A patch of exposed aromatic rings bordered by lysines and arginines poses a double problem: a binder has to cover bulky, oily side chains while accommodating the charged groups beside them. Such a site was presented by the target here, a lipocalin/cytosolic fatty-acid binding domain-containing protein from Cytophagales.

The target sequence: MIYLTKEEKAKFEVVSHVDLNKYLGKWYEIAHLPFKFEDGCSNITATYTLNNNGSISVLNERMKDGKTKQATGKAKVVDKNSGAKLKVTFFWPFYGDYWIIKLDENYSYSVVGTPNRKFLWILSRTKQIDSELNSELIEFAKSKGFNVDNLIKTSHN

The starting design, an 84-residue helical minibinder: MDDEEFLEFVKKYYSAEAFEMLASYVKEKFGVDLDKKEVKKIALKLLKQAFDELIENSPDNDNDDIDQEKLIEKLKKLVEENQQ

Predicted complex (target, then binder):
Amino acid sequence: MIYLTKEEKAKFEVVSHVDLNKYLGKWYEIAHLPFKFEDGCSNITATYTLNNNGSISVLNERMKDGKTKQATGKAKVVDKNSGAKLKVTFFWPFYGDYWIIKLDENYSYSVVGTPNRKFLWILSRTKQIDSELNSELIEFAKSKGFNVDNLIKTSHN
Amino acid sequence: MDDEEFLEFVKKYYSAEAFEMLASYVKEKFGVDLDKKEVKKIALKLLKQAFDELIENSPDNDNDDIDQEKLIEKLKKLVEENQQ
């Protein structure tokens, strides 16, 4: 799974449409696959805001070792048709893929992954989601080829 | 995180196009031709410094972006160190 062919990338489906204005704002991270920036972290959030010049600012907040930490970055939509494929950078020219593969019709939760299926985030507008929804989102990610046995639940207090 | 673990993470998460983008930028802006090994070394050092900053302390900026001028200054310093 480290290497994807062009065909495998093309088969990795995203949601058909994202209204960016509804997607903006704060998201709590419910769970993630291992991700070096988030090792040992709790209270992880990502906040997206639209700048006057049309770019998207990213504020990542988390707590590690009892200390609140912040990082600011940029995102851009790279697929105008769906609006569901973004690239995110905290330090140019290093971009990671941000592909929205499941999105609530009321924008209350989002499942984001990378096309190589090595990274995944389950996001919510609330600090917790009920157990039934949580199981549904995990089964969805599993059905898309993510190794959900490695999912790390993010705590929020 | 040791260098080998860091490199494996970078390969999994980041696009390799970053190396080519960086080499082109250095040539255009600093007049230095980096070979593939040099650009990879500089890119990984730049990213490791940024990674450590993002994990340890965020920059205290009210508006920001990763500041492109600060990024360029770090890159220029790394290129100069590579030429010594």
């Amino acid at each position: 799974m480290i290497y994807l062919t062009k065909e495998e990338k093309a088969k990795f489906e995203v949601v058909s449409h994202v209204d960016l204005n509804k997607y903006l704002g704060k998201w709590y991270e419910i769970a993630h696959l291992p991700f070096k920036f988030e090792d040992g972290c709790s209270n992880i959030t990502a906040t997206y805001t639209l700048n006057n010049n049309g770019s998207i600012s990213v504020l990542n907040e988390r707590m590690k070792d009892g200390k609140t930490k912040q990082a600011t970055g940029k995102a851009k939509v790279v697929d105008k048709n769906s609006g569901a494929k973004l690239k995110v950078t905290f330090f140019w020219p290093f971009y990671g893929d941000y592909w929205i593969i499941k999105l609530d019709e009321n924008y209350s939760y989002s499942v984001v992954g990378t096309p190589n299926r090595k990274f995944l985030w389950i996001l919510s507008r609330t600090k917790q989601i009920d157990s039934e929804l949580n199981s549904e989102l995990i089964e969805f990610a599993k059905s898309k080829g993510f190794n959900v046995d490695n999912l790390i639940k993010t705590s929020h207090n | 995180m040791d260098d080998e673990e860091f490199l494996e993470f970078v390969k999994k998460y980041y696009s390799a196009e970053a190396f080519e983008m960086l080499a082109s930028y250095v040539k255009e802006k600093f007049g230095v031709d980096l070979d593939k090994k040099e650009v990879k070394k500089i890119a990984l050092k730049l990213l490791k410094q940024a990674f450590d900053e993002l994990i340890e302390n965020s920059p205290d900026n009210d508006n920001d972006d990763i500041d492109q001028e600060k990024l360029i200054e770090k890159l220029k310093k790394l290129v100069e160190e590579n030429q010594q």

The target's rings included F35, F37 and F119, along with a loop carrying F91, W92, F94 and Y95. Its basic residues included K36, R62, K69 and K118. All structures were predicted, and all binding outcomes were computed from them rather than measured. Each variant was built on and compared with the template, meaning the best design up to that point.

## Variant 1: I55D/L71A

The paired replacements I55D/L71A were predicted to destabilize the complex greatly. In the starting binder, I55 on helix 3 lay against target F37, and L71 on helix 4 met target F91. Aspartate put a charge in place of one hydrophobic side chain, while alanine removed most of the other, and the model could no longer place the binder reliably. Lost cover for the rings was a plausible cause, but the two effects could not be separated.

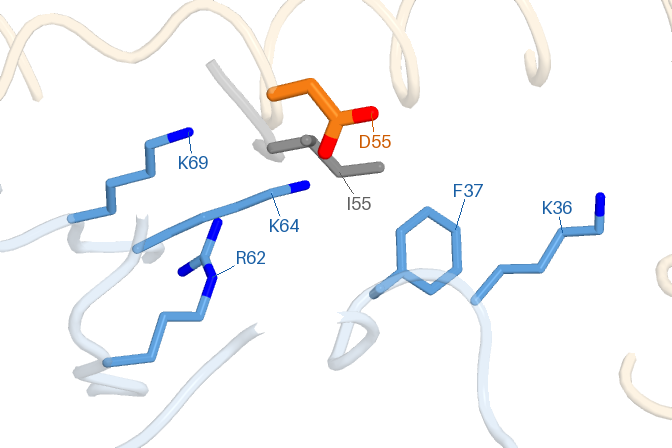
I55D is shown with the old side chain in gray, the new one in orange, and target residues K36, F37, R62, K64 and K69 in blue. These views use one predicted model apiece and draw its polar contacts as dashes; the discussion ignores those that don't recur across predictions.

## Variant 2: L22I

With L22I in helix 2, the design was far less likely to bind, by the model. Leucine had rested against target P93, whereas the isoleucine variant had no dependable docking geometry. The two side chains are isomers, but isoleucine branches next to the backbone, which changes its reach and suits a helix less well. Hydrophobicity alone was apparently not enough at this position.

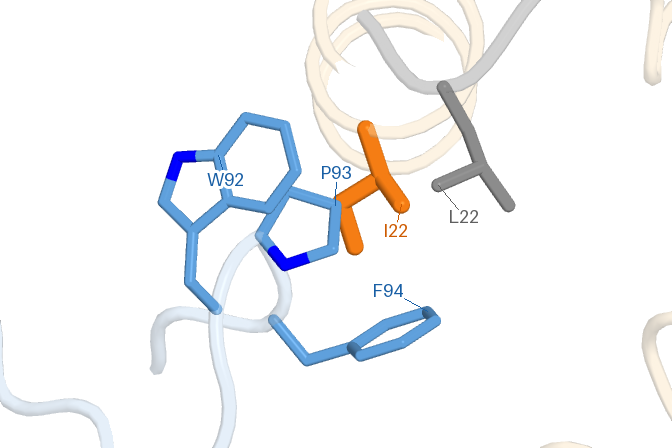
The binder's L22I replacement appears with target W92, P93 and F94.

## Variant 3: I66R

The calculation strongly disfavored I66R. From a binder loop, I66 had made a nonpolar contact with target F91; with arginine there, no convincing complex emerged. A long, flexible side chain with a charged tip was probably a poor substitute for a compact hydrocarbon against this ring.

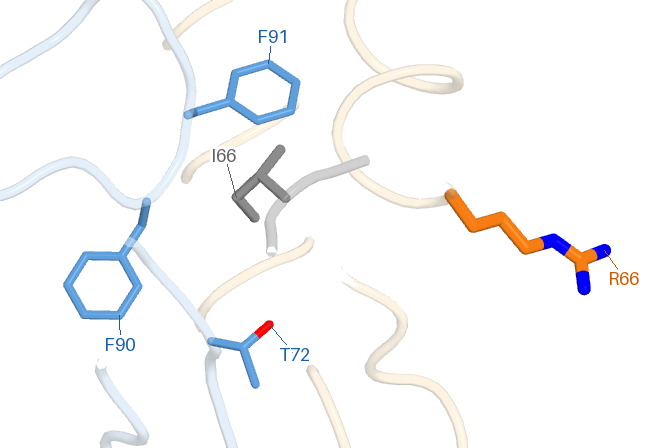
I66R is drawn beside target residues T72, F90 and F91.

## Variant 4: L54I

L54I, on helix 3, was predicted to stabilize the complex, and this variant became the template. Leucine had touched target F37, yet isoleucine made no consistent contact with the target in this prediction, so the contacts did not explain the gain. The different branching may have adjusted how the helix and the following loop settled. All later variants carried I54.

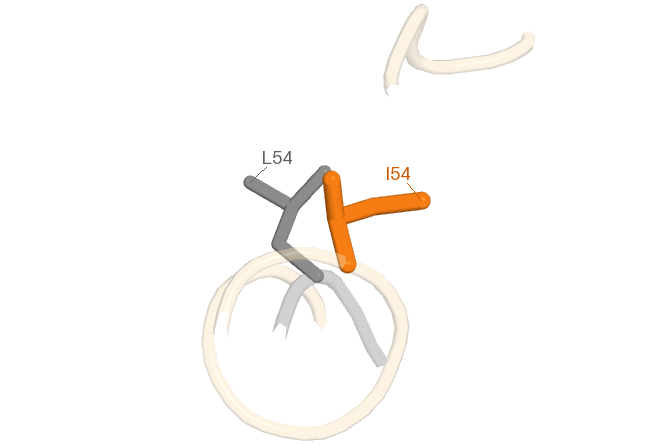
L54I is seen in close-up, with no target residue near enough to be drawn.

## Variant 5: Q68P

Introducing Q68P into helix 4 made binding much less likely, by the model. The glutamine had only grazed target W92, but with proline the binder's placement became uncertain. Because so little direct contact was at stake, a backbone effect seemed the likelier explanation. Proline lacks an amide hydrogen and restricts backbone rotation, which could have disturbed the helix or the loop leading into it.

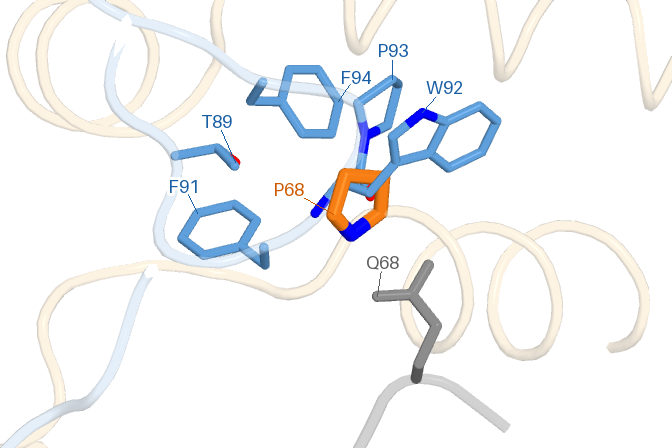
The view of Q68P includes target T89, F91, W92, P93 and F94.

## Variant 6: I55E/L75I

I55E/L75I left the predicted stability of the complex essentially unchanged, and the template was kept. On helix 3, position 55 exchanged its hydrophobic contact with target F37 for a salt bridge to target K36. On helix 4, I75 brushed target W92, where leucine had made no regular contact. Elsewhere, binder L71 gained contact with target F91, while binder L22 and L47 lost theirs with target P93 and F91, respectively.

These gains and losses may have cancelled. Since an acid could be tolerated at position 55, negative charge there was unlikely to explain variant 1 by itself; aspartate's shorter reach or the accompanying L71A could have mattered.

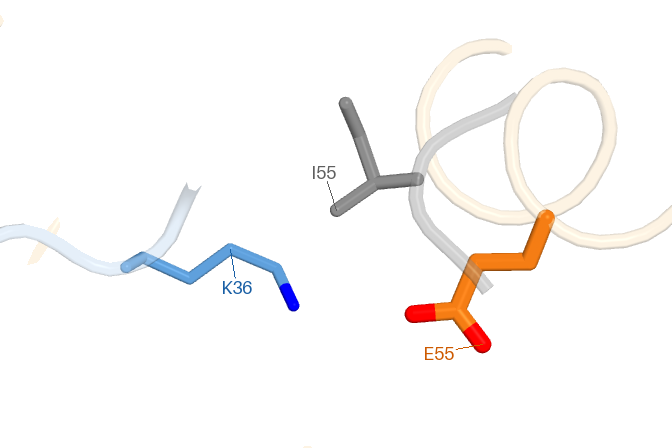
I55E is pictured together with target K36.

## Variant 7: S15P/F19W

S15P/F19W was heavily disfavored by the calculation. Binder S15, in the loop before helix 2, had shared a backbone-to-backbone hydrogen bond with target Y95, while F19 on helix 2 had no persistent partner on the target. The variant yielded no trustworthy bound arrangement. Proline could have disrupted the backbone pairing, and the larger tryptophan could have crowded the binder's own fold, but this pair alone could not distinguish those possibilities.

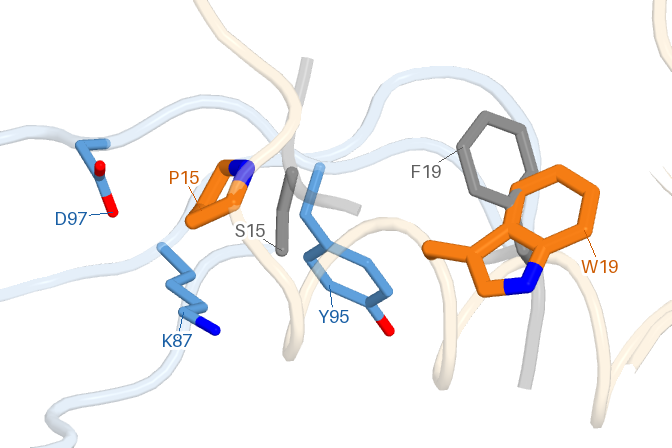
S15P and F19W are displayed with target K87, Y95 and D97.

## Variant 8: D65F

A large destabilization of the complex was predicted for the loop replacement D65F. The aspartate had nestled against target T72, hydrogen bonding to both its side chain and its backbone. Phenylalanine's ring can form neither bond, and the model found no well-defined way to dock the variant. Despite the many aromatics nearby, this stretch of target strand appeared to call for a small polar partner.

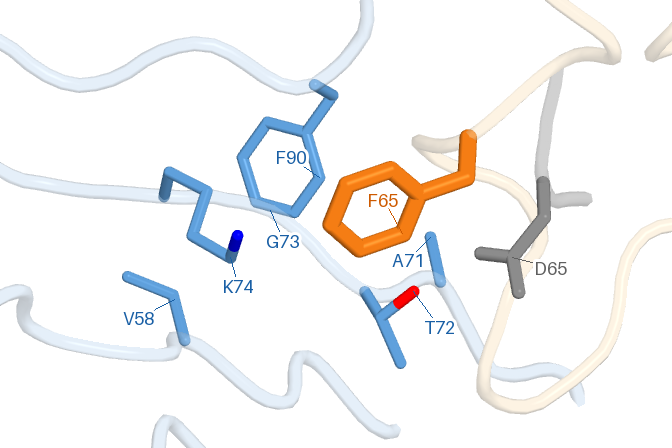
D65F is shown among target V58, A71, T72, G73, K74 and F90.

## Variant 9: A18D/A50G

The A18D/A50G variant was less likely to bind than the template, by the model. On helix 2, A18 had fitted against target P93 and F94; aspartate instead contacted F94 and Y95 and hydrogen bonded to the Y95 backbone. On helix 3, glycine retained only a faint trace of A50's contact with target F91.

Binder F19 and L71 picked up contacts with target F94 and F91, respectively, but binder S15 lost its backbone bond to Y95, and binder M21 parted from target W92 and P93. The new hydrogen bond thus came with a wider rearrangement that seemed to cost more than it returned. Either replacement could have been responsible.

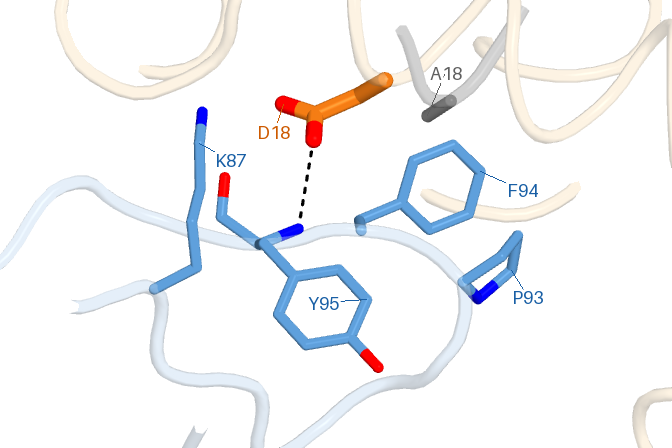
A18D appears alongside target K87, P93, F94 and Y95.

## Variant 10: I66M

I66M was strongly disfavored by the calculation. The template's loop isoleucine leaned on target F91, whereas the methionine variant could not be positioned with any certainty. Methionine is uncharged and hydrophobic, so charge could not account for both this result and that of I66R. Both replacements are longer, more flexible and unbranched near the backbone, suggesting that isoleucine's compact shape was what mattered.

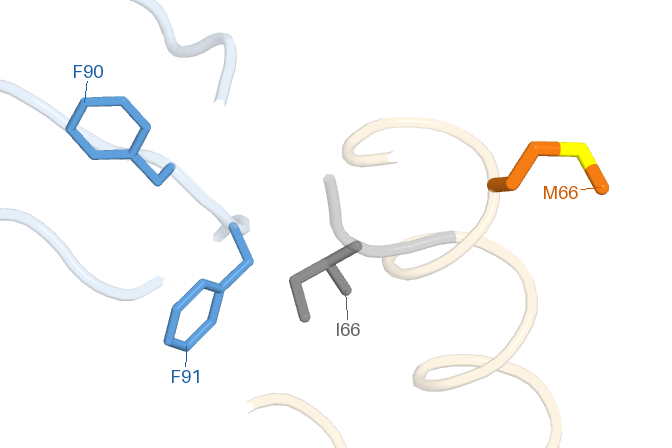
I66M is drawn with target F90 and F91.

## Variant 11: L47I

The helix 3 replacement L47I was predicted to destabilize the complex. Isoleucine met the same target rings as leucine, F91 and F94, and binder L71 gained a contact with F91. The losses lay farther away: the backbone bonds from binder S15 to target Y95 and from binder D62 to target Q70 disappeared, as did the salt bridge between binder D64 and target R62. A small change of shape in the hydrophobic center may have shifted the binder enough to break these polar links, which depend on close alignment.

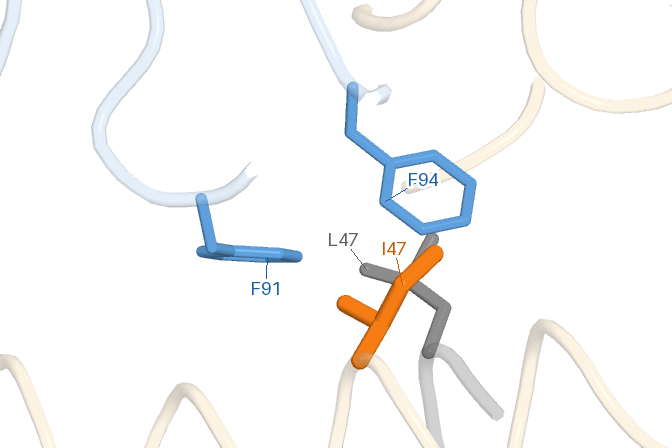
The close-up of L47I includes target F91 and F94.

## Variant 12: F9Y/Q68L

By the model, F9Y/Q68L made the design far less likely to bind. F9 on helix 1 had been seated among target F35, K36, F37 and F119, while Q68 on helix 4 only skimmed target W92. No reliable complex was obtained for the variant. Burying tyrosine's hydroxyl in a largely nonpolar setting could have been costly, although a contribution from Q68L could not be excluded.

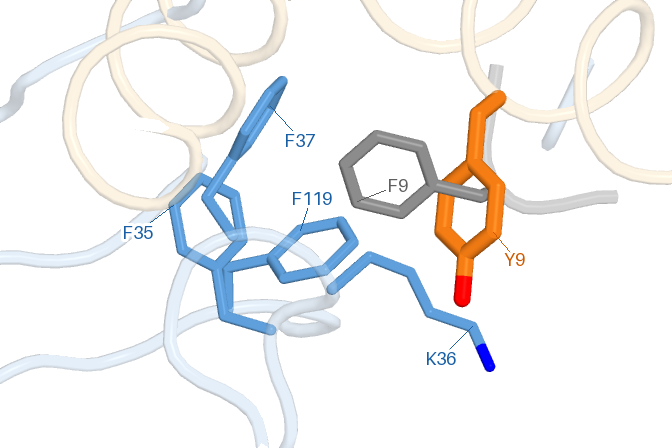
F9Y is shown with target F35, K36, F37 and F119.

## Variant 13: A18I/D62Q

Together, A18I/D62Q were predicted to destabilize the complex severely. Binder A18 had sat against target P93 and F94, and loop residue D62 had paired its backbone with that of target Q70. The variant's binding mode was left unresolved. Isoleucine may have been too bulky for alanine's place; glutamine could in principle keep the backbone bond, but it removed a negative charge near a basic part of the target. Neither replacement was tested alone.

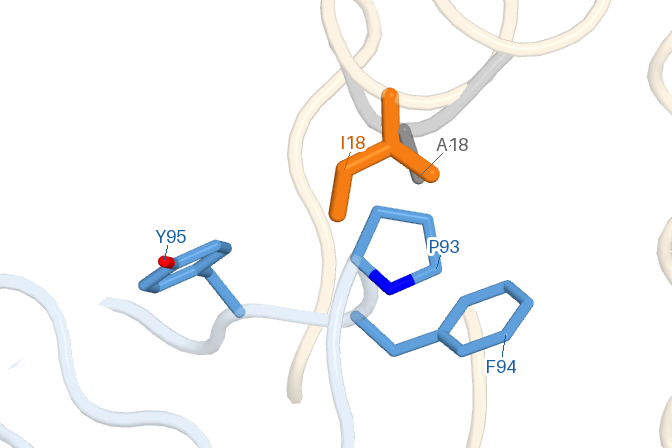
A18I is pictured beside target P93, F94 and Y95.

## Variant 14: S15P

On its own, S15P was sharply disfavored by the calculation. The template's backbone hydrogen bond between this loop serine and target Y95 again gave way to an ill-defined complex. Proline was therefore sufficient for a loss like that in variant 7, probably because it cannot donate a backbone hydrogen bond and constrains the loop. The effect of F19W alone remained unknown.

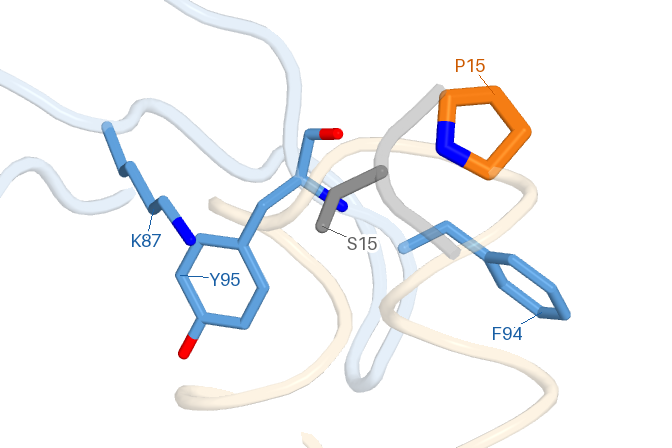
S15P is displayed with target K87, F94 and Y95.

## Variant 15: K12D/A16E

The calculation favored K12D/A16E, and both replacements entered the template. On helix 1, D12 kept the lysine's backbone hydrogen bond to target N116 and its contacts with target K118 and F119. On helix 2, E16 had no lasting contact with the target, like the alanine before it. The contacts thus offered no explanation. Making the binder more negative may have improved its attraction to this basic site and relieved repulsion near K118, but the credit could not be assigned to either replacement.

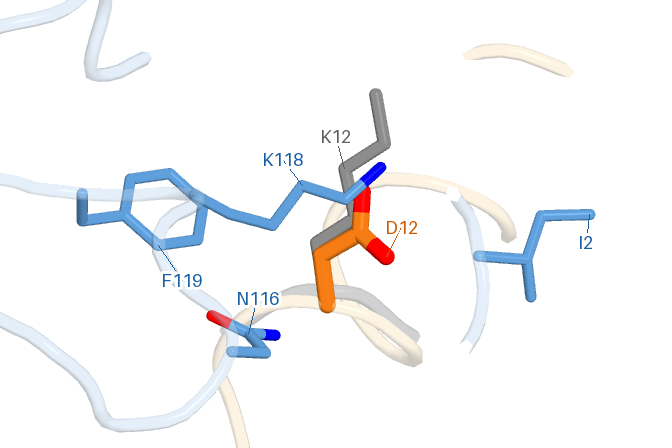
K12D appears with target I2, N116, K118 and F119.

## The resulting design and the target's preferences

The best design overall carried K12D/A16E/L54I and was far more likely to bind than the starting design, by the model.

Its sequence: MDDEEFLEFVKDYYSEEAFEMLASYVKEKFGVDLDKKEVKKIALKLLKQAFDEIIENSPDNDNDDIDQEKLIEKLKKLVEENQQ

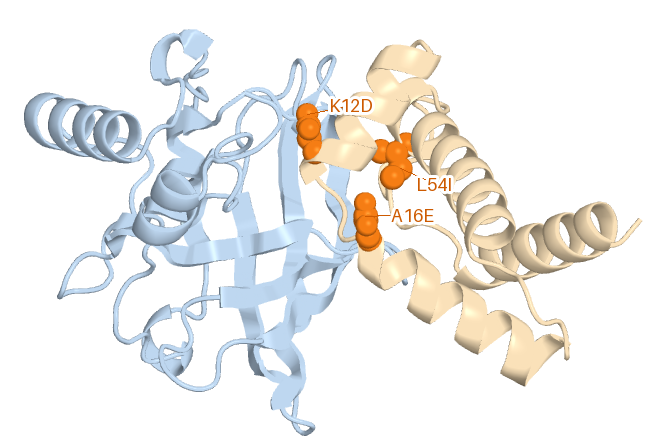
The whole final complex is shown with the target in pale blue, the binder in pale orange, and side chains that differ from the start as orange spheres.

The predictions favored a closely fitted hydrophobic surface over the target's rings. In the confidently modelled final complex, binder F9 and Y13 covered target F35 and F119, and binder F9 and F51 met F37. Binder Y14, A18, M21, L22, Y25, A43, L47, A50 and I66 enclosed the target loop from F91 to Y95. Binder I54 touched both F37 and F91 in this structure, although it had not when first introduced.

Around that center, the favored designs kept their polar links: the backbone of binder S15 to target Y95, the backbones of binder D62 and D64 to target Q70, the D64 carboxylate to target R62, and binder D65 to target T72. Acidic side chains at binder positions 12 and 16 were favored as a pair, and glutamate at 55 was tolerated alongside L75I.

Shape had to be judged position by position, since the predictions preferred leucine at binder positions 22 and 47 but isoleucine at 54 and 66. Phenylalanine at 9 and alanine at 18 and 50 also looked worth keeping, on the weaker evidence of paired replacements. The clearest things to avoid, by the model, were proline at 15 or 68, an aromatic ring in place of the aspartate at 65, isoleucine at 22, and a long, flexible side chain at 66.